The target is an HTH hxlR-type domain-containing protein from Methylosinus: MRKQRHVEYDECPIEGAMDIIGGKWKPSILFRLADGTKRFSELQRLLKTITQRTLTQQLRDLERDRMISRHVYAEVPPRVEYSLTERGRSLEPVLALLFRWGVDNVLAEKATEARQAPAPRRSADGQTSAGRSAKSRAAARPRAAKAER

The starting design is a 66-residue minibinder: SRTEELRALLARLDRIRAGLVEEIFRLHDEWAATGNDPAIKAEMERAIDRYAETFARMEAVKEALQ

Predicted complex (target, then binder):
């Protein structure tokens, strides 16, 4: 059986993982490839706001780190496709848990905060100390009516 | 043979796994579009659970093929 050589880390293994998959786009790209091979334009469409320049760089980094394979087919124009390697596929359970955590703890919290946020205010009476106590305490921080969710 | 049966099972599990990934993303898009409907969130969570179970079954089948 052939042993793989470990990369030496002076740091927490999570830091090593972040060197490979850190940033806004790399985990999303990897998980979008989990269901199969995709063209560049498909990935760009699925990721919505990513620019072509940014997606190109992200894919180059992931290929350099052996998380994806790039396949070029001779056509006119050439067809380029990307797929997970075995290394990339081995990360799928981690990506799924990260996705779930994001749904539960980031997106759900943002929805709750938006419903609790005060209504937008046009007037300048938005003092932080509201009511009588704000006016009594000299620091004029009138808060507009709070929006409760 | 048993090896052929295990390889066939692995292929079926792989298709199920890939379909669950597609379903997870579809449900997320629907969840966002419906203003975070909790019923859709619950469907998404079940799909994630089934995906994790399917992945674990595939790993066990791969080990049995060793």
């Amino acid at each position: 059986m052939r042993k793989q050589r470990h990369v030496e880390y002076d740091e927490c293994p999570i830091e090593g993982a972040m060197d490979i998959i850190g940033g806004k786009w790399k985990p999303s790209i990897l998980f979008r490839l989990a269901d199969g091979t995709k063209r560049f334009s498909e990935l760009q469409r699925l990721l919505k706001t990513i620019t072509q320049r940014t997606l190109t760089q992200q894919l180059r980094d992931l290929e350099r780190d052996r998380m994806i394979s790039r396949h070029v087919y001779a056509e006119v124009p050439p067809r380029v496709e990307y797929s997970l390697t075995e290394r990339g596929r081995s990360l799928e359970p981690v990506l799924a848990l990260l996705f779930r955590w994001g749904v539960d703890n980031v997106l759900a919290e943002k929805a709750t905060e938006a419903r609790q946020a005060p209504a937008p205010r046009r007037s300048a009476d938005g003092q932080t100390s509201a009511g009588r106590s704000a006016k009594s305490r000299a620091a004029a921080r009138p808060r507009a009516a709070k929006a409760e969710r | 043979s048993r090896t052929e049966e295990l390889r066939a099972l692995l292929a079926r599990l792989d298709r199920i796994r890939a379909g669950l990934v597609e379903e997870i993303f579809r449900l997320h898009d629907e969840w966002a579009a419906t203003g975070n409907d909790p019923a859709i969130k619950a469907e998404m969570e079940r799909a994630i659970d089934r995906y994790a179970e399917t992945f674990a079954r595939m790993e066990a089948v791969k080990e049995a093929l060793q």

Two binder helices lie across a mostly helical site. Helix 1 meets the target's F31, R32, A34 and D35 and continues past its F99, while helix 2 follows the target from E92 to D104. Hydrophobic and charged side chains sit close together throughout this surface.

All structures and binding outcomes here come from computation, and none has been measured. Each candidate is compared with the parent sequence, the best design up to that point.

Against the target, the candidate with F to M at position 25 is predicted to perform worse than the parent sequence. The binder's F25, on helix 1, rests against the target's F31, R32 and F99. Flexible methionine may fill that space less well than a flat ring, but the candidate cannot be placed reliably, so its contacts are unknown.

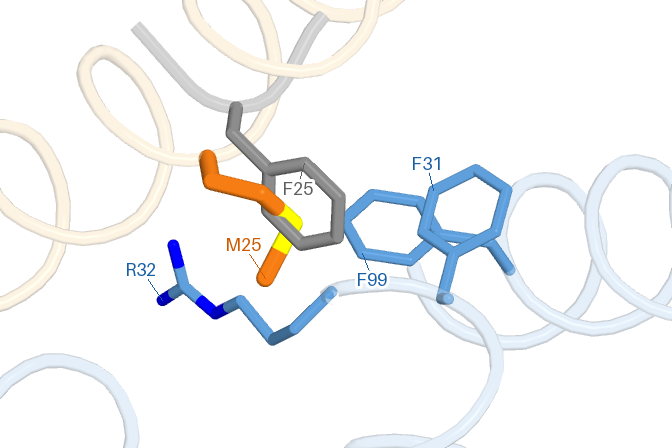
F to M at position 25, with the old side chain in gray, the new one in orange and the target's F31, R32 and F99 in blue. Dashes in these pictures mark polar contacts in a single prediction; the text goes by what most predictions agree on, which may be fewer bonds.

If K to M at position 41 is applied, binding is expected to stay about flat. On helix 2, K41 touches the target's V103 and forms a salt bridge with its D104. Methionine trades the bridge for contact with the target's L107 and A108, while the binder's H28, W31 and M44 lose some packing. The gains and losses may cancel, and K41 stays.

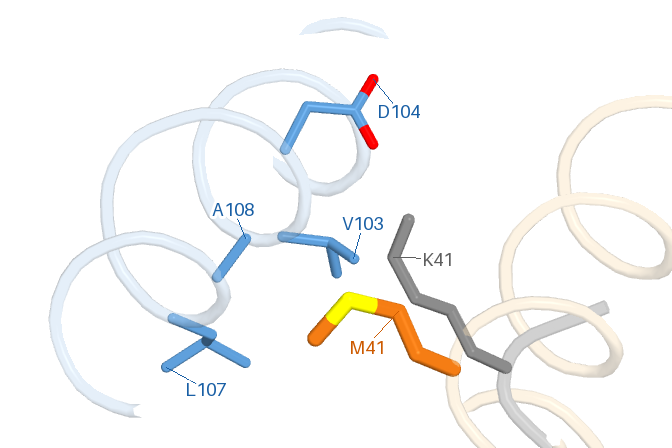
K to M at position 41, beside the target's V103, D104, L107 and A108.

Carrying F to R at position 25 and F to E at position 55, the binder is predicted to attach far less firmly. F55, on helix 2, lies against the target's E92 and P93, so both changes replace a packed ring with a charge. No dependable bound structure emerges, and the two effects cannot be separated.

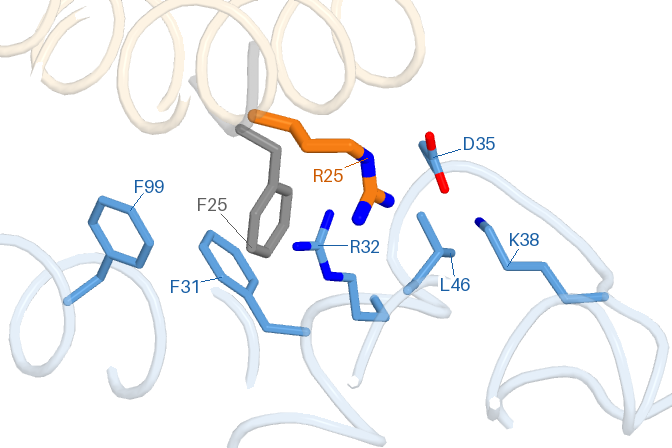
F to R at position 25, overlaid on the parent's pose near the target's F31, R32, D35 and F99.

Substituting V to W at position 21 reduces predicted affinity. V21 sits on helix 1 against the target's A34 and D35. The modelled placement of this candidate is uncertain, but a space suited to valine plausibly cannot hold tryptophan's double ring.

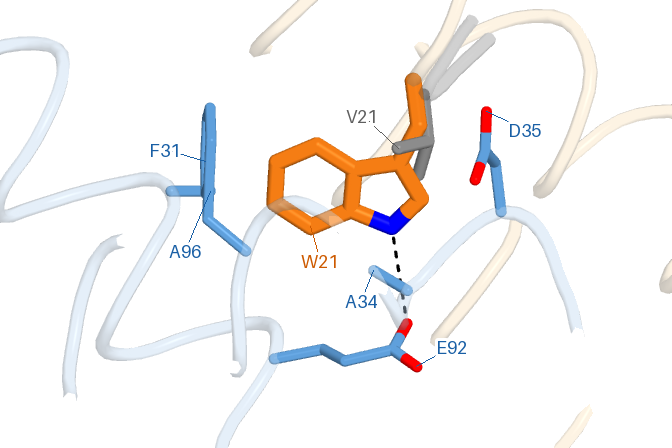
V to W at position 21, with the target's F31, A34, D35, E92 and A96.

Following F to L at position 25 and I to E at position 48, the modelled complex shows greatly impaired binding. In the parent sequence, I48 on helix 2 contacts the target's F99 and R100, and F25 also touches that F99. Shrinking one hydrophobic side chain and charging the other may undo this shared packing, though no trustworthy structure is available to confirm it.

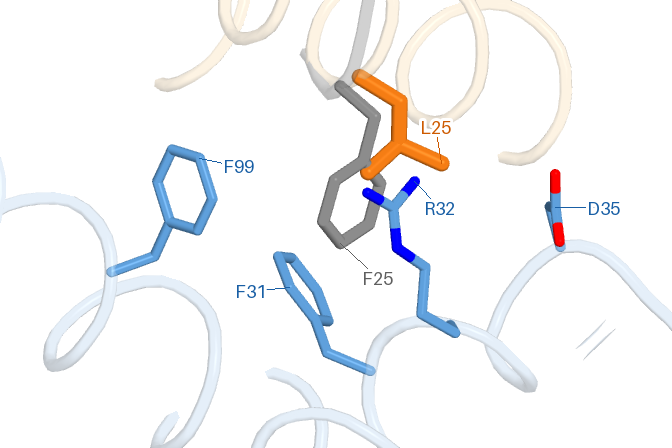
F to L at position 25, overlaid on the parent's pose near the target's F31, R32, D35 and F99.

The candidate with E to Y at position 45 is computed to perform on par with the parent sequence. E45, on helix 2, leans on the target's R100 but lies near the like charge of its D104. Tyrosine keeps the first contact, hydrogen bonds to that aspartate and reaches the target's V103. Elsewhere, F55 picks up the target's R89, while I48 loses the target's R100. A richer set of local contacts brings no clear gain, so the change is not kept.

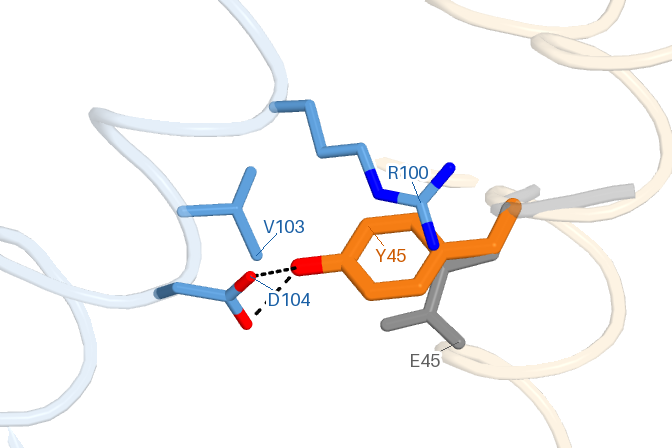
E to Y at position 45, beside the target's R100, V103 and D104.

If K to V at position 41 is applied, predicted binding stays roughly level. Valine only grazes the target's V103 and L107 and cannot pair with its D104, and the binder's W31 loses touch with the target's V103. K41 is retained, but as with methionine, its salt bridge appears dispensable.

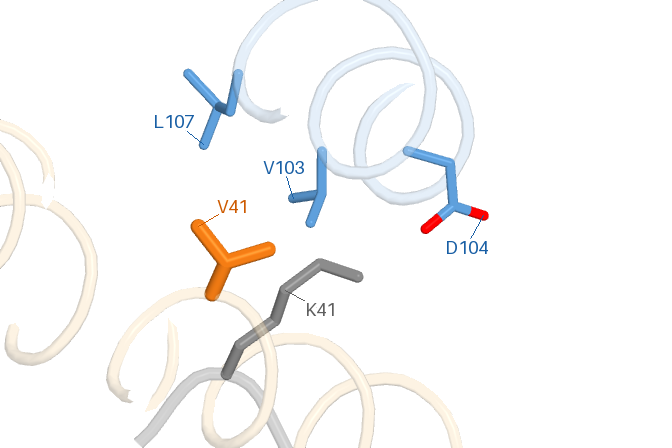
K to V at position 41, beside the target's V103, D104 and L107.

Carrying A to L at position 52, the binder is expected to attach far more firmly. A52, on helix 2, makes no consistent contact with the target. Leucine reaches the target's P93 and L97, probably burying hydrophobic surface that a methyl group leaves uncovered. The binder's E45 also gains a salt bridge and a backbone hydrogen bond with the target's R100. This candidate becomes the parent sequence.

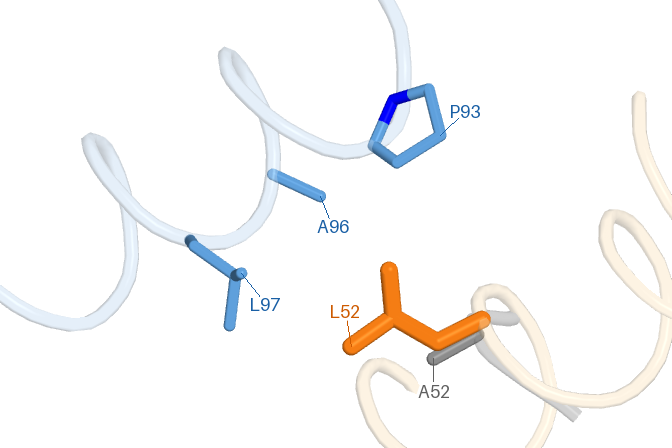
A to L at position 52, with the target's P93, A96 and L97.

Combining F to S at position 25 with E to W at position 45 sharply reduces predicted affinity. Small, polar serine just brushes the target's F31 and R32 and no longer reaches its F99. Tryptophan spreads over the target's R100, V103 and D104 but gives up the salt bridge and hydrogen bond made by E45. Either loss could contribute.

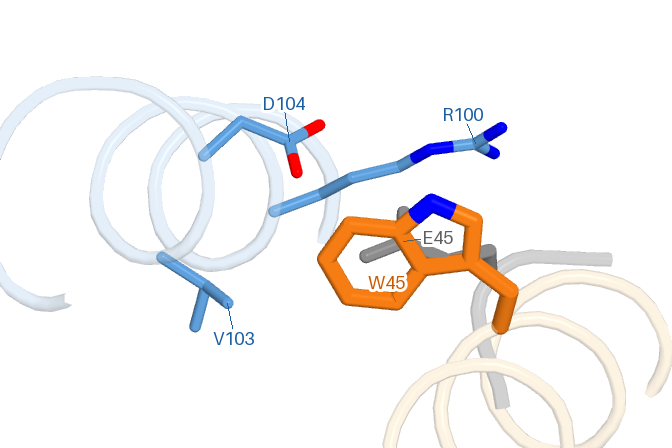
E to W at position 45, beside the target's R100, V103 and D104.

Following V to R at position 21, the complex shows severely impaired binding in the prediction. Arginine might seem a natural partner for the target's D35, yet the candidate has no reliable bound arrangement. Taken with the tryptophan result, this suggests that the spot beside the target's A34 needs a compact side chain.

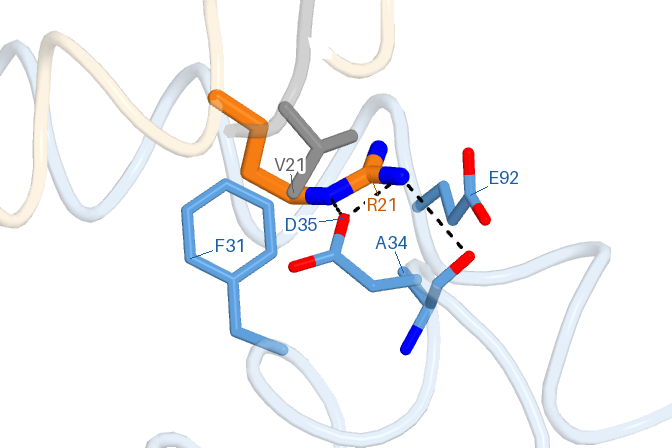
V to R at position 21, with the target's F31, A34, D35 and E92.

The candidate with A to Y at position 18 is predicted to perform far worse than the parent sequence. A18, on helix 1, touches D35 in a target loop. Tyrosine keeps that contact and adds a hydrogen bond to the same residue's backbone, so the contacts do not explain the drop. Its bulk may be hard to accommodate beside the loop.

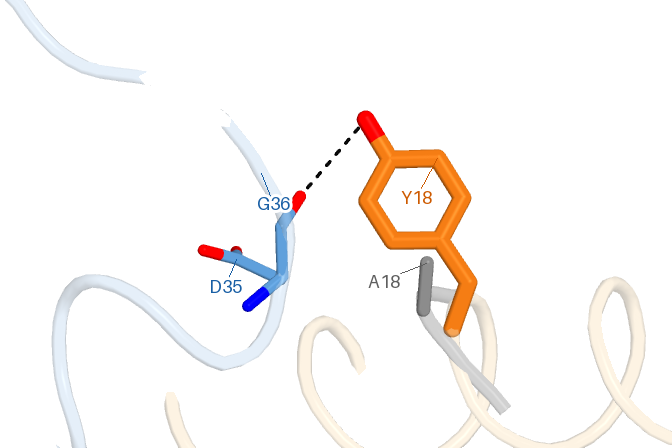
A to Y at position 18, beside the target's D35 and G36.

If I to V at position 48 is applied, binding is expected to go down. Valine, one carbon smaller, still meets the target's R100 but touches its A96 in place of F99. The binder's E45 also loses its salt bridge. Isoleucine's extra reach may support both the packing and the neighbouring charge pair.

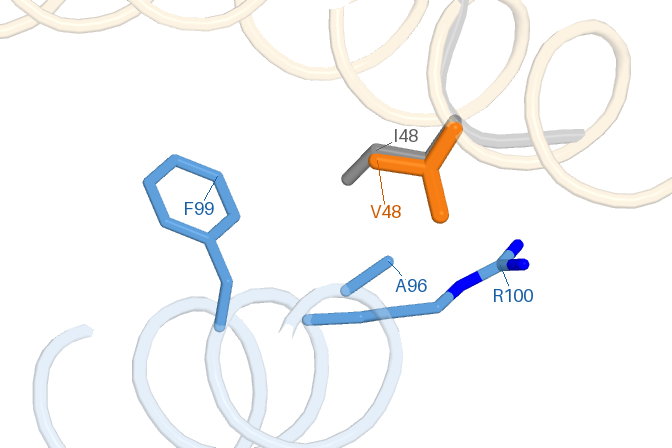
I to V at position 48, with the parent overlaid on the new pose near the target's A96, F99 and R100.

Carrying E to D at position 45, the binder is predicted to attach more firmly. Aspartate keeps the salt bridge and backbone hydrogen bond with the target's R100 and remains near its D104. These unchanged contacts do not account for the gain, although a shorter side chain may give up less freedom on binding. D45 joins L52 in the parent sequence.

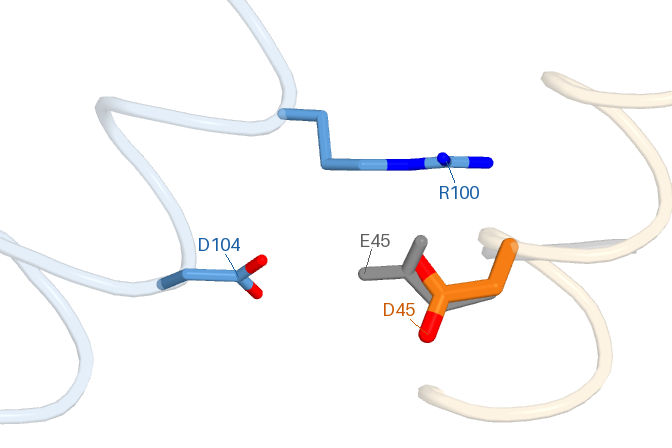
E to D at position 45, beside the target's R100 and D104.

The change of A to L at position 18 lowers computed affinity. Leucine lies against the target's D35 just as alanine does, but the binder's Y51 loses its packing against the target's E92. Since tyrosine also fares poorly at position 18, a small residue probably lets the binder sit better.

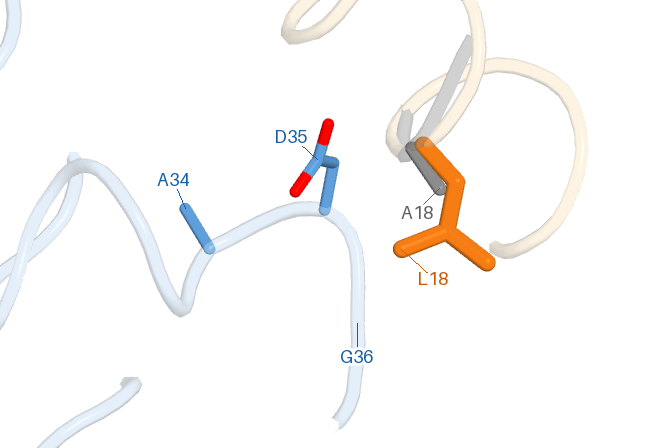
A to L at position 18, with the parent overlaid on the new pose near the target's A34, D35 and G36.

Following E to K at position 22 and Y to F at position 51, the modelled complex shows improved binding. On helix 1, E22 holds a negative charge near the target's D35, whereas lysine rests against that aspartate and presumably relieves the repulsion. On helix 2, phenylalanine loses tyrosine's hydrogen bond to the target's E92 but keeps a ring against its E92 and A96. Neither change is tested alone, and both pass into the parent sequence.

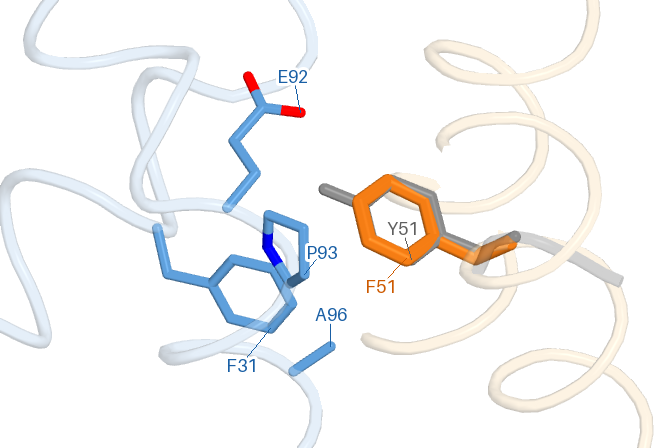
Y to F at position 51, with the target's F31, E92, P93 and A96.

The candidate with H to I at position 28 and M to Q at position 58 is predicted to perform about as well as the parent sequence. Isoleucine, on helix 1, takes over histidine's contact with the target's F99, which the binder's M44 now also touches. Position 58, on helix 2, has no lasting target contact with either residue. The interface changes little, and neither change is kept.

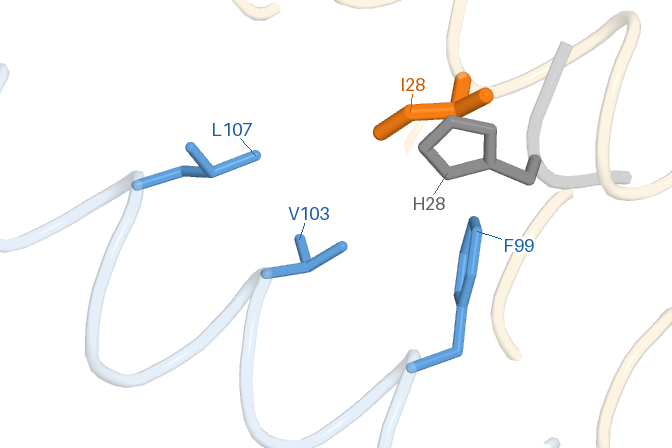
H to I at position 28, with the target's F99, V103 and L107.

If F to A at position 25 and K to A at position 62 are applied, predicted binding falls steeply. Alanine at 25 loses the target's F31 and F99 and scarcely reaches its R32. Position 62, on helix 2, makes no stable target contact before or after. The missing ring is therefore the likelier cause, in line with the result for methionine alone, though an effect from position 62 cannot be excluded.

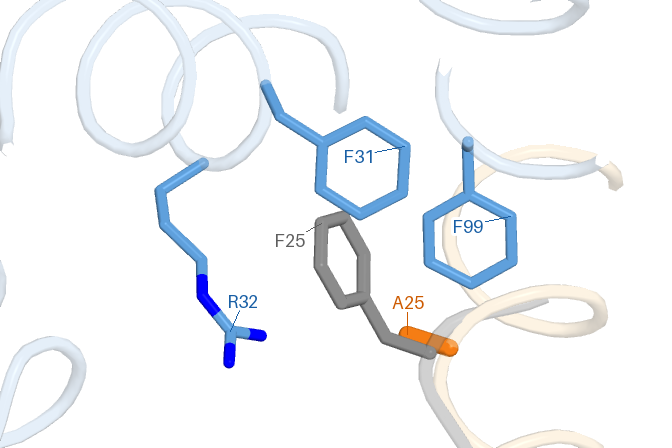
F to A at position 25, beside the target's F31, R32 and F99.

Carrying I to Y at position 48 and F to E at position 55, the binder is expected to attach much less firmly. In the parent sequence, F55 covers the target's R89, S90, E92 and P93. Glutamate keeps only the proline contact and brings a like charge near the target's E92. Tyrosine at 48 touches the target's A96 as well as its R100. Meanwhile, the binder's I24 loses the target's F99, and D45 loses its backbone hydrogen bond. Repulsion and disturbed packing may both contribute.

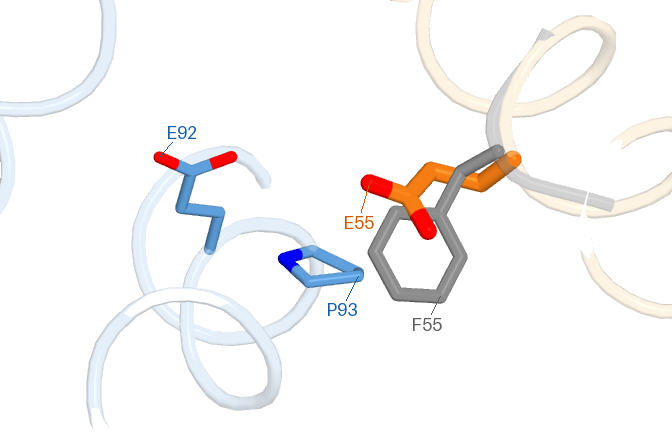
F to E at position 55, with the parent overlaid on the new pose near the target's E92 and P93.

The best design carries E to K at position 22, E to D at position 45, Y to F at position 51 and A to L at position 52. It is predicted to bind far better than the starting design, and its interface is modelled with confidence.

Its sequence is: SRTEELRALLARLDRIRAGLVKEIFRLHDEWAATGNDPAIKAEMDRAIDRFLETFARMEAVKEALQ

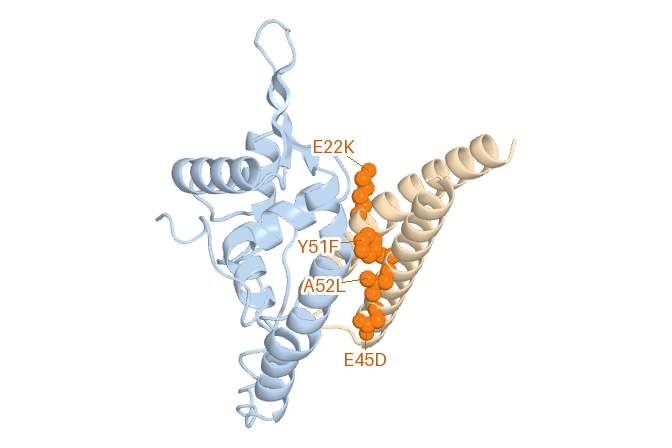
The whole final complex, with the target in pale blue, the binder in pale orange and the side chains that differ from the start as orange spheres.

Against this target, the predictions favor closely fitted hydrophobic side chains on both helices. The clearest cases are phenylalanine at 25, against the target's F31, R32 and F99, and leucine at 52, reaching its P93 and L97. Isoleucine is preferred to valine at 48. Rings at 51 and 55 cover the surface around the target's E92, although both positions are varied only alongside other changes.

Around this packing, the predictions favor complementary charges. The binder's D45 and D49 pair with the target's R100, with aspartate preferred to glutamate at 45. The binder's D14 and R17 pair with the target's R89 and E92, respectively, and its K22 lies beside the target's D35. Positions 28, 41 and 58 tolerate the replacements tried.

The predictions also favor keeping alanine at 18 and valine at 21, next to the target's A34 and D35. They argue against bulky side chains there, against losing the ring at 25 and, less certainly, against acidic residues at 48 or 55.